# Substitutions in a minibinder against a DUF3106 protein

The target was a DUF3106 domain-containing protein from Myxococcota.

Target sequence: MNGLMEATRQRLEHWETRLQRALTRSSPAAQARIQRELMELWDRKHALPELSEEQLRTLHTHLQREPSEWLRTPMASAA

Starting binder: MEKVRRLLARMTEEDREELLRLAREFREIVKAVERGEGAERFLSEGPEKHSKIKDILKKYGVFDPGTVSALLAYVDEEAA

Predicted structure:
Amino acid sequence: MNGLMEATRQRLEHWETRLQRALTRSSPAAQARIQRELMELWDRKHALPELSEEQLRTLHTHLQREPSEWLRTPMASAA
Amino acid sequence: MEKVRRLLARMTEEDREELLRLAREFREIVKAVERGEGAERFLSEGPEKHSKIKDILKKYGVFDPGTVSALLAYVDEEAA
């Protein structure tokens, strides 16, 4: 259990770093998209301690994909 | 818009005032990025302000990912 949360947090931080780097290199139009993706990523980081084991597994699996694919998926309306 | 109003109505005056202050500050950082002028400020100040906003929302049981964006839209209209 603790390992899954840590692994999920590390994946979130991995994507956060990539998006931060992309933000500083991007055109203004792309920056708006990346800004939204970062804010949604920050939401998920903040919610981590509140997620069930099932929600953590779902999020962890989604983080194997591109942000545009998993950020559009709500966290099962439950958080 | 109504969800934000209902949320604000449930808050203590202290939490409401703090939430709105944070939201206005965060909105300015977000708008600076939209103008192409503030990526570094957004990256340096954004996480802290976002986290503080979420901490207040959490006190009232709000975890919905879209609430921060709705709050920013709310304060944008209030400024008009």
């Amino acid at each position: 259990m603790n390992g899954l949360m840590e692994a999920t947090r590390q994946r979130l931080e991995h994507w956060e770093t990539r998006l931060q780097r992309a933000l500083t290199r991007s055109s203004p139009a792309a920056q708006a998209r990346i800004q939204r993706e970062l804010m949604e990523l920050w939401d998920r980081k903040h919610a981590l301690p509140e997620l069930s084991e099932e929600q953590l597994r779902t999020l962890h699996t989604h983080l194997q994909r591109e942000p545009s694919e998993w950020l559009r998926t709500p966290m099962a309306s439950a958080a | 818009m109504e969800k934000v109003r209902r949320l604000l109505a449930r808050m203590t005056e202290e939490d409401r005032e703090e939430l709105l202050r944070l939201a206005r500050e965060f909105r300015e950082i977000v708008k600076a990025v939209e103008r192409g002028e503030g990526a570094e400020r957004f990256l340096s100040e954004g996480p802290e302000k976002h986290s503080k906003i979420k901490d207040i929302l959490k006190k009232y049981g709000v975890f919905d990912p879209g609430t921060v964006s709705a709050l920013l839209a709310y304060v944008d209209e209030e400024a008009a």

All structures and binding effects described here were predicted by computation, not measured in a laboratory.

## Mutant 1: Phe42Gly, His50Leu

The starting binder was the first template, meaning the best design so far. Its Phe42 lay against target Leu23, Gln35, Leu38, Met39 and Trp42, while His50 touched target Trp42 and hydrogen-bonded to Asp43. With Phe42Gly and His50Leu, predicted affinity fell sharply.

No reliable binding pose emerged. Glycine probably left a hydrophobic patch uncovered, and leucine's side chain cannot hydrogen-bond, but the two effects were not separated.

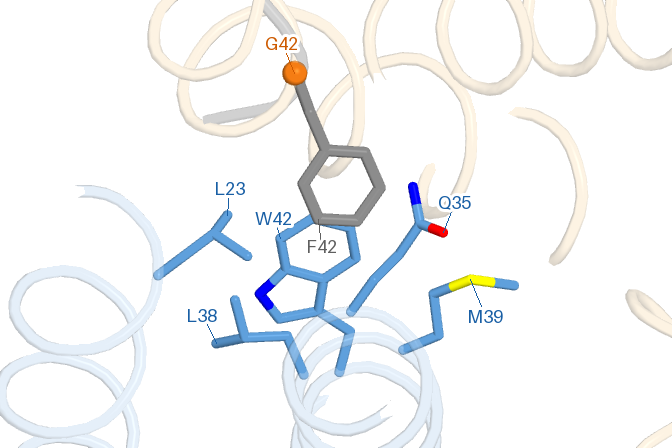
Phe42Gly overlaid on the template's pose, with the old side chain gray, the new orange, and target Leu23, Gln35, Leu38, Met39 and Trp42 blue. Dashes in these pictures mark polar contacts in a single prediction; the text counts only contacts that most of the models share.

## Mutant 2: Leu43Val, His50Arg, Phe63Tyr

Leu43Val shortened a residue touching target Gln20 and Leu23, His50Arg changed a partner of target Trp42 and Asp43, and Phe63Tyr altered a loop residue resting on target Glu50. Predicted affinity held steady, and the template was kept.

Arg50 contacted target Met39 and Trp42 and formed a salt bridge with Asp43, but Val43 lost Leu23 and Tyr63 left Glu50. Gains and losses may have cancelled.

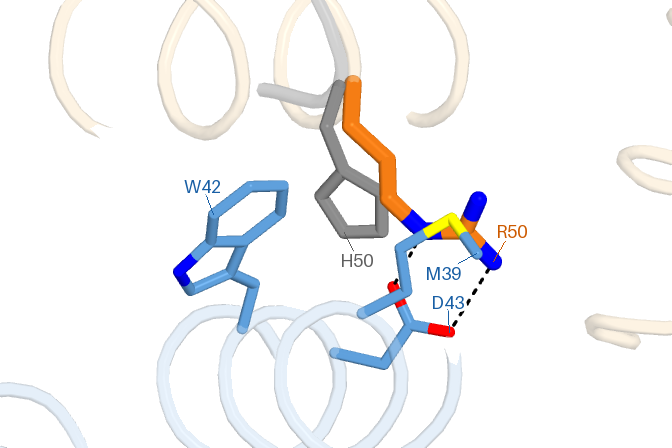
His50Arg with target Met39, Trp42 and Asp43.

## Mutant 3: Pro47Ala, Lys52Arg, Ser69Asp

Binder Pro47 rested on target Trp42, Lys52 had no stable target contact, and Ser69 grazed target Met39. Together, Pro47Ala, Lys52Arg and Ser69Asp made no appreciable predicted difference and were dropped.

Ala47 still touched Trp42, although binder Phe26 no longer did, suggesting that the proline ring was dispensable.

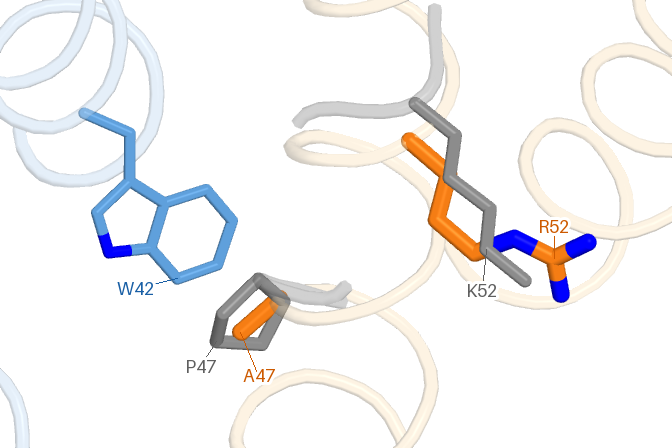
Pro47Ala and Lys52Arg with target Trp42.

## Mutant 4: Gly46Ile, Asp55Leu

In the binder's third helix, Gly46 just reached target Trp42, and Asp55 hydrogen-bonded to target His46. The mutant carrying Gly46Ile and Asp55Leu was less likely to bind, by the model.

It could not be placed confidently on the target. Isoleucine may have crowded Trp42, while leucine lacked a polar group for His46.

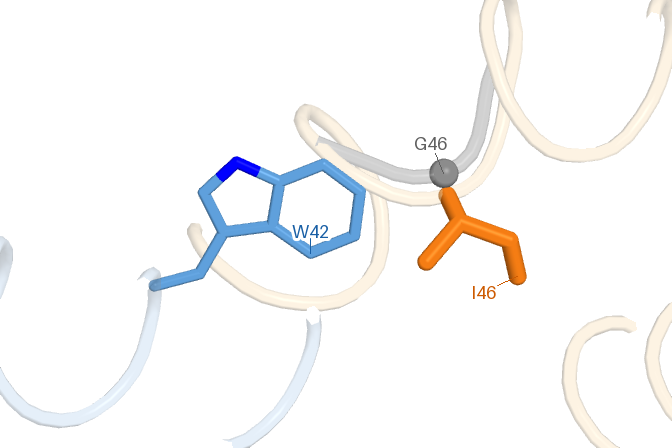
Gly46Ile with target Trp42.

## Mutant 5: Val33Ile, Asp55Glu

Val33Ile enlarged a residue touching target Gln35, and Asp55Glu lengthened the partner of target His46. Modelled affinity stayed about level, so neither was retained.

Ile33 additionally reached target Leu23 and Gln31, and Glu55 kept the hydrogen bond. Losses elsewhere, including binder Val30's backbone hydrogen bond to Gln35, perhaps offset the added packing.

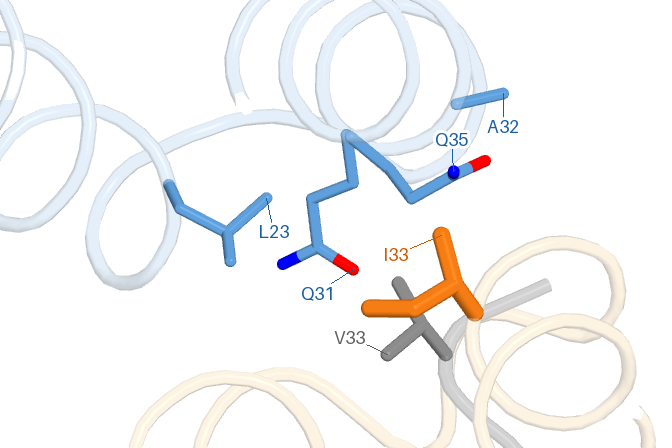
Val33Ile with target Leu23, Gln31, Ala32 and Gln35.

## Mutant 6: Lys58Thr

Binder Lys58 lay against target His46 and formed a salt bridge with Glu50. Lys58Thr was predicted to be neutral and was not adopted.

Threonine only brushed His46, and binder His50 lost its hydrogen bond to target Asp43. The salt bridge apparently contributed little, as often happens when water competes for charged groups.

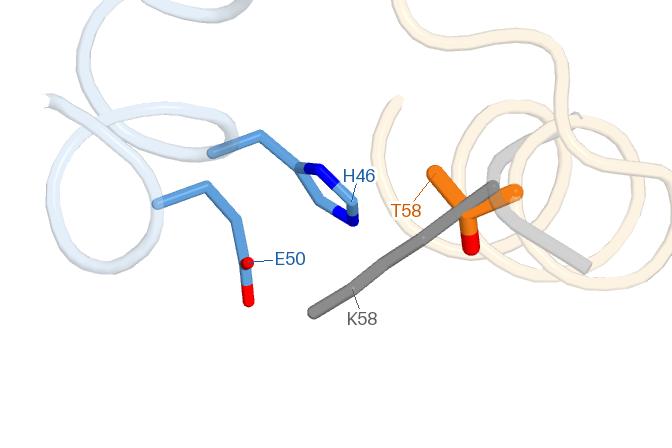
Lys58Thr with target His46 and Glu50.

## Mutant 7: Lys54Trp

Binder Lys54 formed a salt bridge with target Asp43 and touched His46. Lys54Trp brought a predicted gain, and this mutant became the template.

Trp54 packed against both residues and hydrogen-bonded to Asp43. Its indole probably suited the site by combining a broad surface with an NH donor. Nearby, binder Pro65 gained contact with target Arg44 and Ala47, while binder Lys58 left target Glu50 and replaced binder Asp55 as the hydrogen-bond partner of His46.

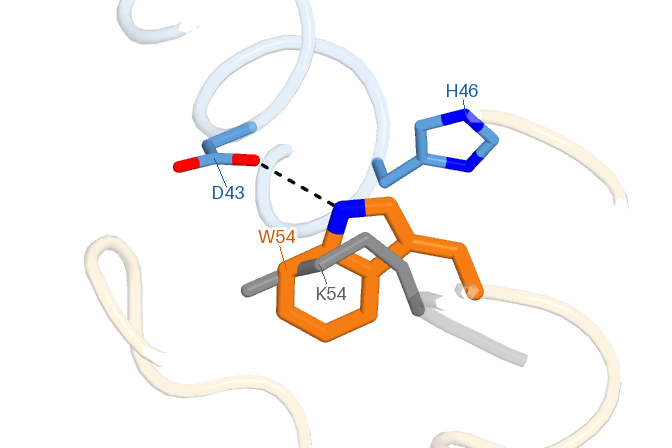
Lys54Trp with target Asp43 and His46.

## Mutant 8: Leu43Ala, His50Gln, Lys58Arg

Leu43Ala trimmed the residue covering target Gln20 and Leu23, His50Gln removed a ring beside target Trp42 and Asp43, and Lys58Arg changed the partner of target His46. The combination was expected to reduce affinity.

Ala43 scarcely reached the target. Gln50 and Arg58 still hydrogen-bonded to Asp43 and His46, respectively, but stopped packing against them, and binder Trp54 lost its hydrogen bond. A looser fit was the likely cause.

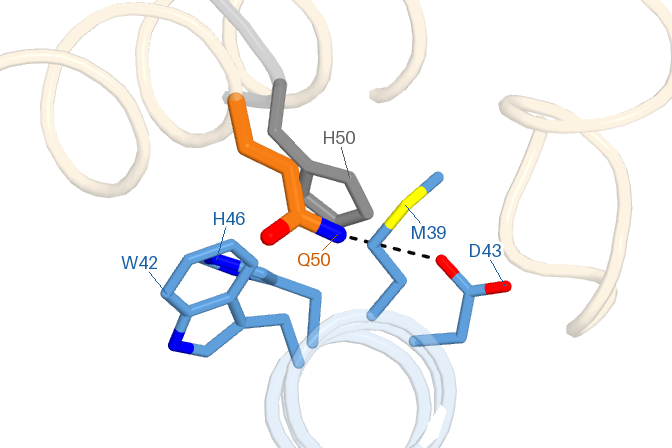
His50Gln with target Met39, Trp42, Asp43 and His46.

## Mutant 9: Val68Tyr, Ser69His, Leu72Ala

Val68Tyr, Ser69His and Leu72Ala changed residues of the binder's fourth helix that skimmed target Met39, with Val68 also near Asp43. Predicted affinity fell.

None of the new side chains made firm contact. In the preceding loop, Pro65 lost target Arg44 and Ala47, and Gly66 lost its backbone hydrogen bond to Asp43, so the cost may have been indirect.

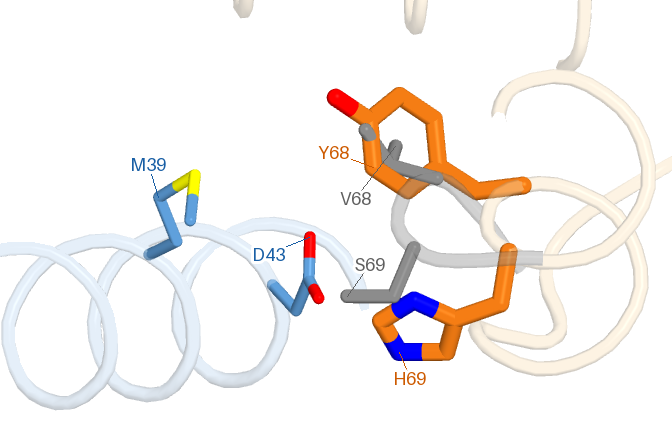
Val68Tyr and Ser69His with target Met39 and Asp43.

## Mutant 10: Lys31Arg

Lys31, in the binder's second helix, made no lasting contact with the target. Lys31Arg left computed affinity essentially unchanged and was set aside. Arginine likewise found no partner and preserved the charge, which probably explained the result.

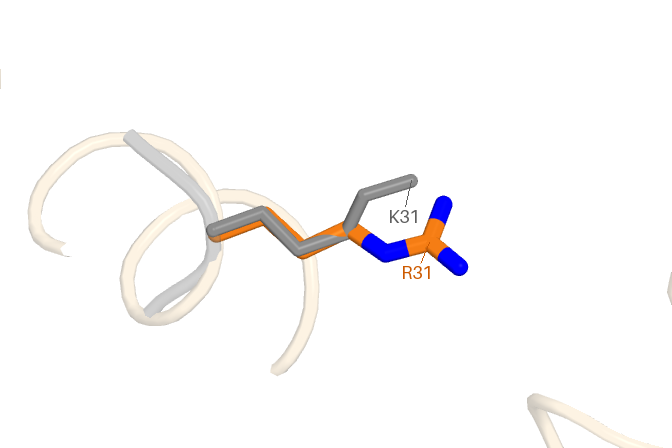
Lys31Arg, with no target residue close enough to draw.

## Mutant 11: Pro47Arg, His50Lys, Trp54Tyr

Pro47Arg, His50Lys and Trp54Tyr replaced the third-helix residues running along target Trp42, Asp43 and His46. The result was a predicted loss.

Arg47 and Lys50 formed salt bridges with target Glu16 and Asp43, respectively, and Tyr54 preserved tryptophan's contacts. However, Arg47 approached the like charge of target Lys45, and binder Lys58 lost His46. These costs may have outweighed the new ion pairs.

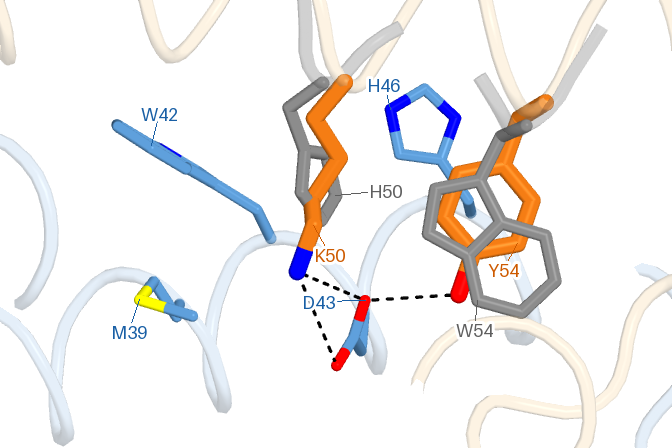
His50Lys and Trp54Tyr with target Met39, Trp42, Asp43 and His46.

## Mutant 12: Ala39Tyr, His50Tyr, Phe63Tyr

Binder Ala39 touched target Leu23, His50 met target Trp42 and Asp43, and Phe63 lay on target Glu50. Ala39Tyr, His50Tyr and Phe63Tyr together were expected to enhance affinity, and all entered the template.

Tyr39 extended its reach to target Thr24 and Gln31. Tyr50 added target Met39 while still hydrogen-bonding to Asp43, and Tyr63 stayed on Glu50. Broader packing by rings with polar tips plausibly suited this mixed surface, though no substitution was tested alone.

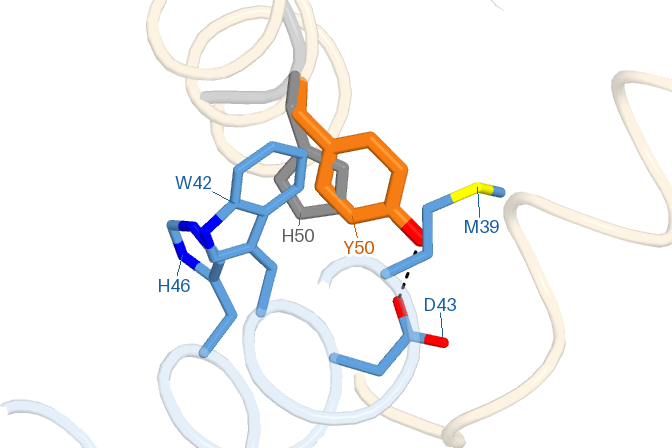
His50Tyr with target Met39, Trp42, Asp43 and His46.

## Mutant 13: Lys58Gln

Binder Lys58 both packed against target His46 and hydrogen-bonded to it. By the model, Lys58Gln made binding less likely.

Gln58 bonded to the backbone of His46 without packing against it, and binder Pro65 lost target Arg44. Since threonine had been tolerated earlier, lysine may have become important only after the rearrangement around binder Trp54.

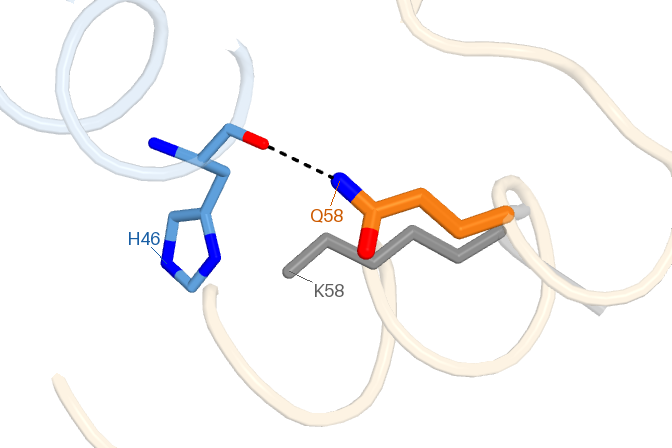
Lys58Gln with target His46.

## Mutant 14: Val30Tyr, Lys58Arg

Binder Val30 held target Gln35 through packing and a backbone hydrogen bond, while Lys58 engaged target His46. Pairing Val30Tyr with Lys58Arg was expected to hurt.

Tyr30 kept Gln35 and added target Met39. As in mutant 8, Arg58 hydrogen-bonded to His46 without packing, and here binder Pro65 also lost target Arg44. Arginine was therefore a suspect, although tyrosine's bulk could not be excluded.

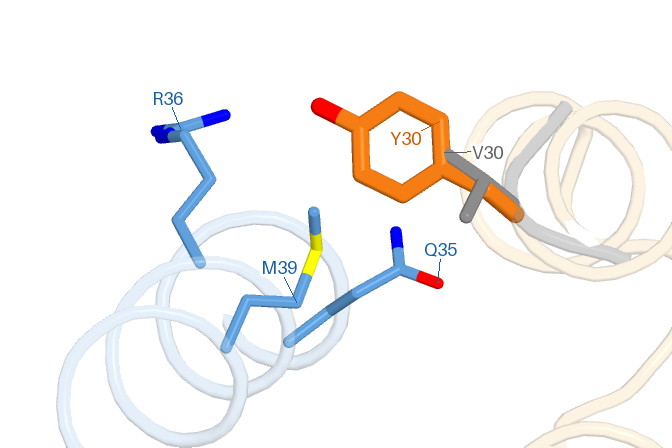
Val30Tyr with target Gln35, Arg36 and Met39.

## Mutant 15: Val30Thr, Ser51Asp

Val30Thr put a hydroxyl on the residue against target Gln35, and Ser51Asp replaced one that only grazed target His46. Predicted affinity rose, and both substitutions were carried forward.

Thr30 retained valine's contacts, while Asp51 gained a hydrogen bond to His46. A carboxylate is a good partner for histidine, making that bond the likelier explanation, though threonine may also have contributed.

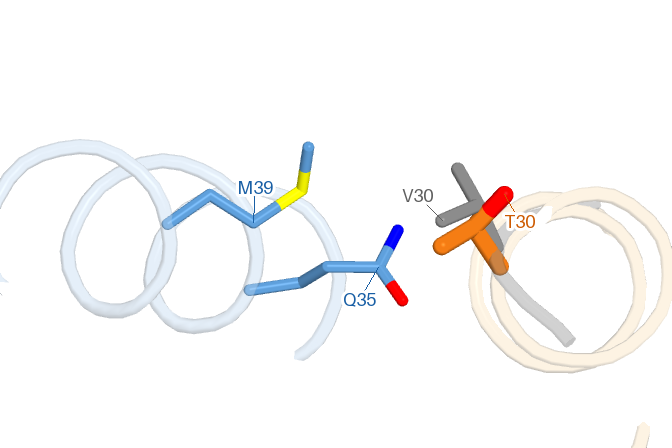
Val30Thr with target Gln35 and Met39.

## Mutant 16: Glu34Tyr, Leu43Ile, Trp54Arg

Binder Glu34 brushed target Gln35, Leu43 covered target Gln20 and Leu23, and Trp54 spanned target Asp43 and His46. Glu34Tyr, Leu43Ile and Trp54Arg produced a large predicted loss.

With no dependable pose, contacts could not explain it. Removing the indole was a plausible cause, given mutant 7, but the other substitutions may have shared responsibility.

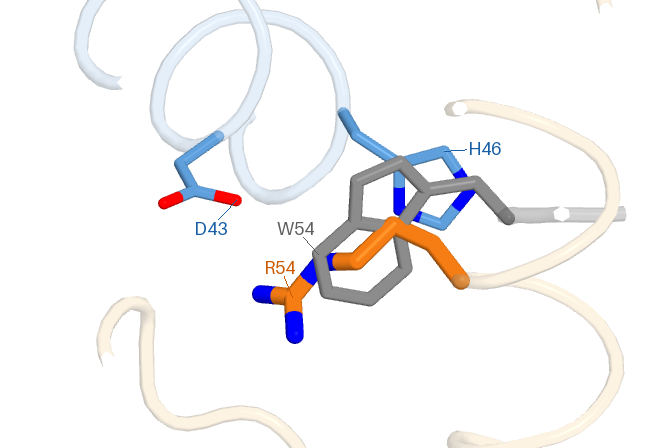
Trp54Arg with target Asp43 and His46.

## What the predictions favored

Mutant 15 was the best design, with a large predicted gain over the start. It carried Val30Thr, Ala39Tyr, His50Tyr, Ser51Asp, Lys54Trp and Phe63Tyr.

Final binder: MEKVRRLLARMTEEDREELLRLAREFREITKAVERGEGYERFLSEGPEKYDKIWDILKKYGVYDPGTVSALLAYVDEEAA

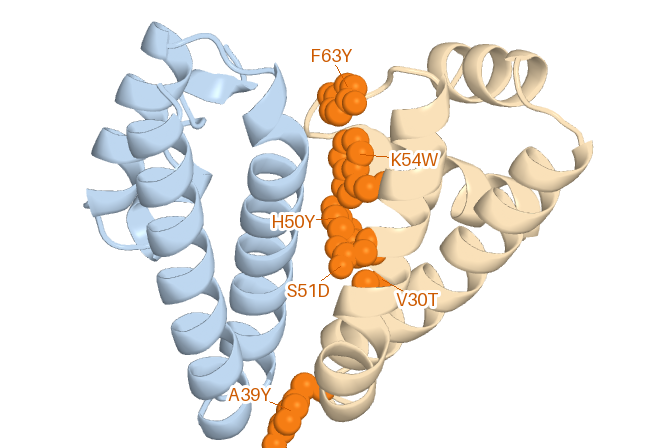
The final complex, with the target pale blue, the binder pale orange and the substituted side chains as orange spheres.

The binder's third helix carried most of the interface. The predictions favored hydrophobic Phe42 and Leu43 around target Leu23, and aromatic side chains with polar groups at binder positions 39, 50 and 54. The clearest evidence was for Trp54, against target Asp43 and His46. That histidine was also served by an acidic residue at binder position 51 and lysine at 58. On the flanks, binder Phe26, Thr30 and Val33 covered the target from Gln31 to Trp42, while loop residues Tyr63, Pro65 and Gly66 met it between Asp43 and Glu50.

Mostly on the evidence of combined substitutions, the predictions argued against stripping binder side chains 42 or 43, adding bulk at 46, replacing Trp54 or its neighbor Lys58, and disturbing the loop. Overall, they favored close packing joined to hydrogen bonds over additional salt bridges.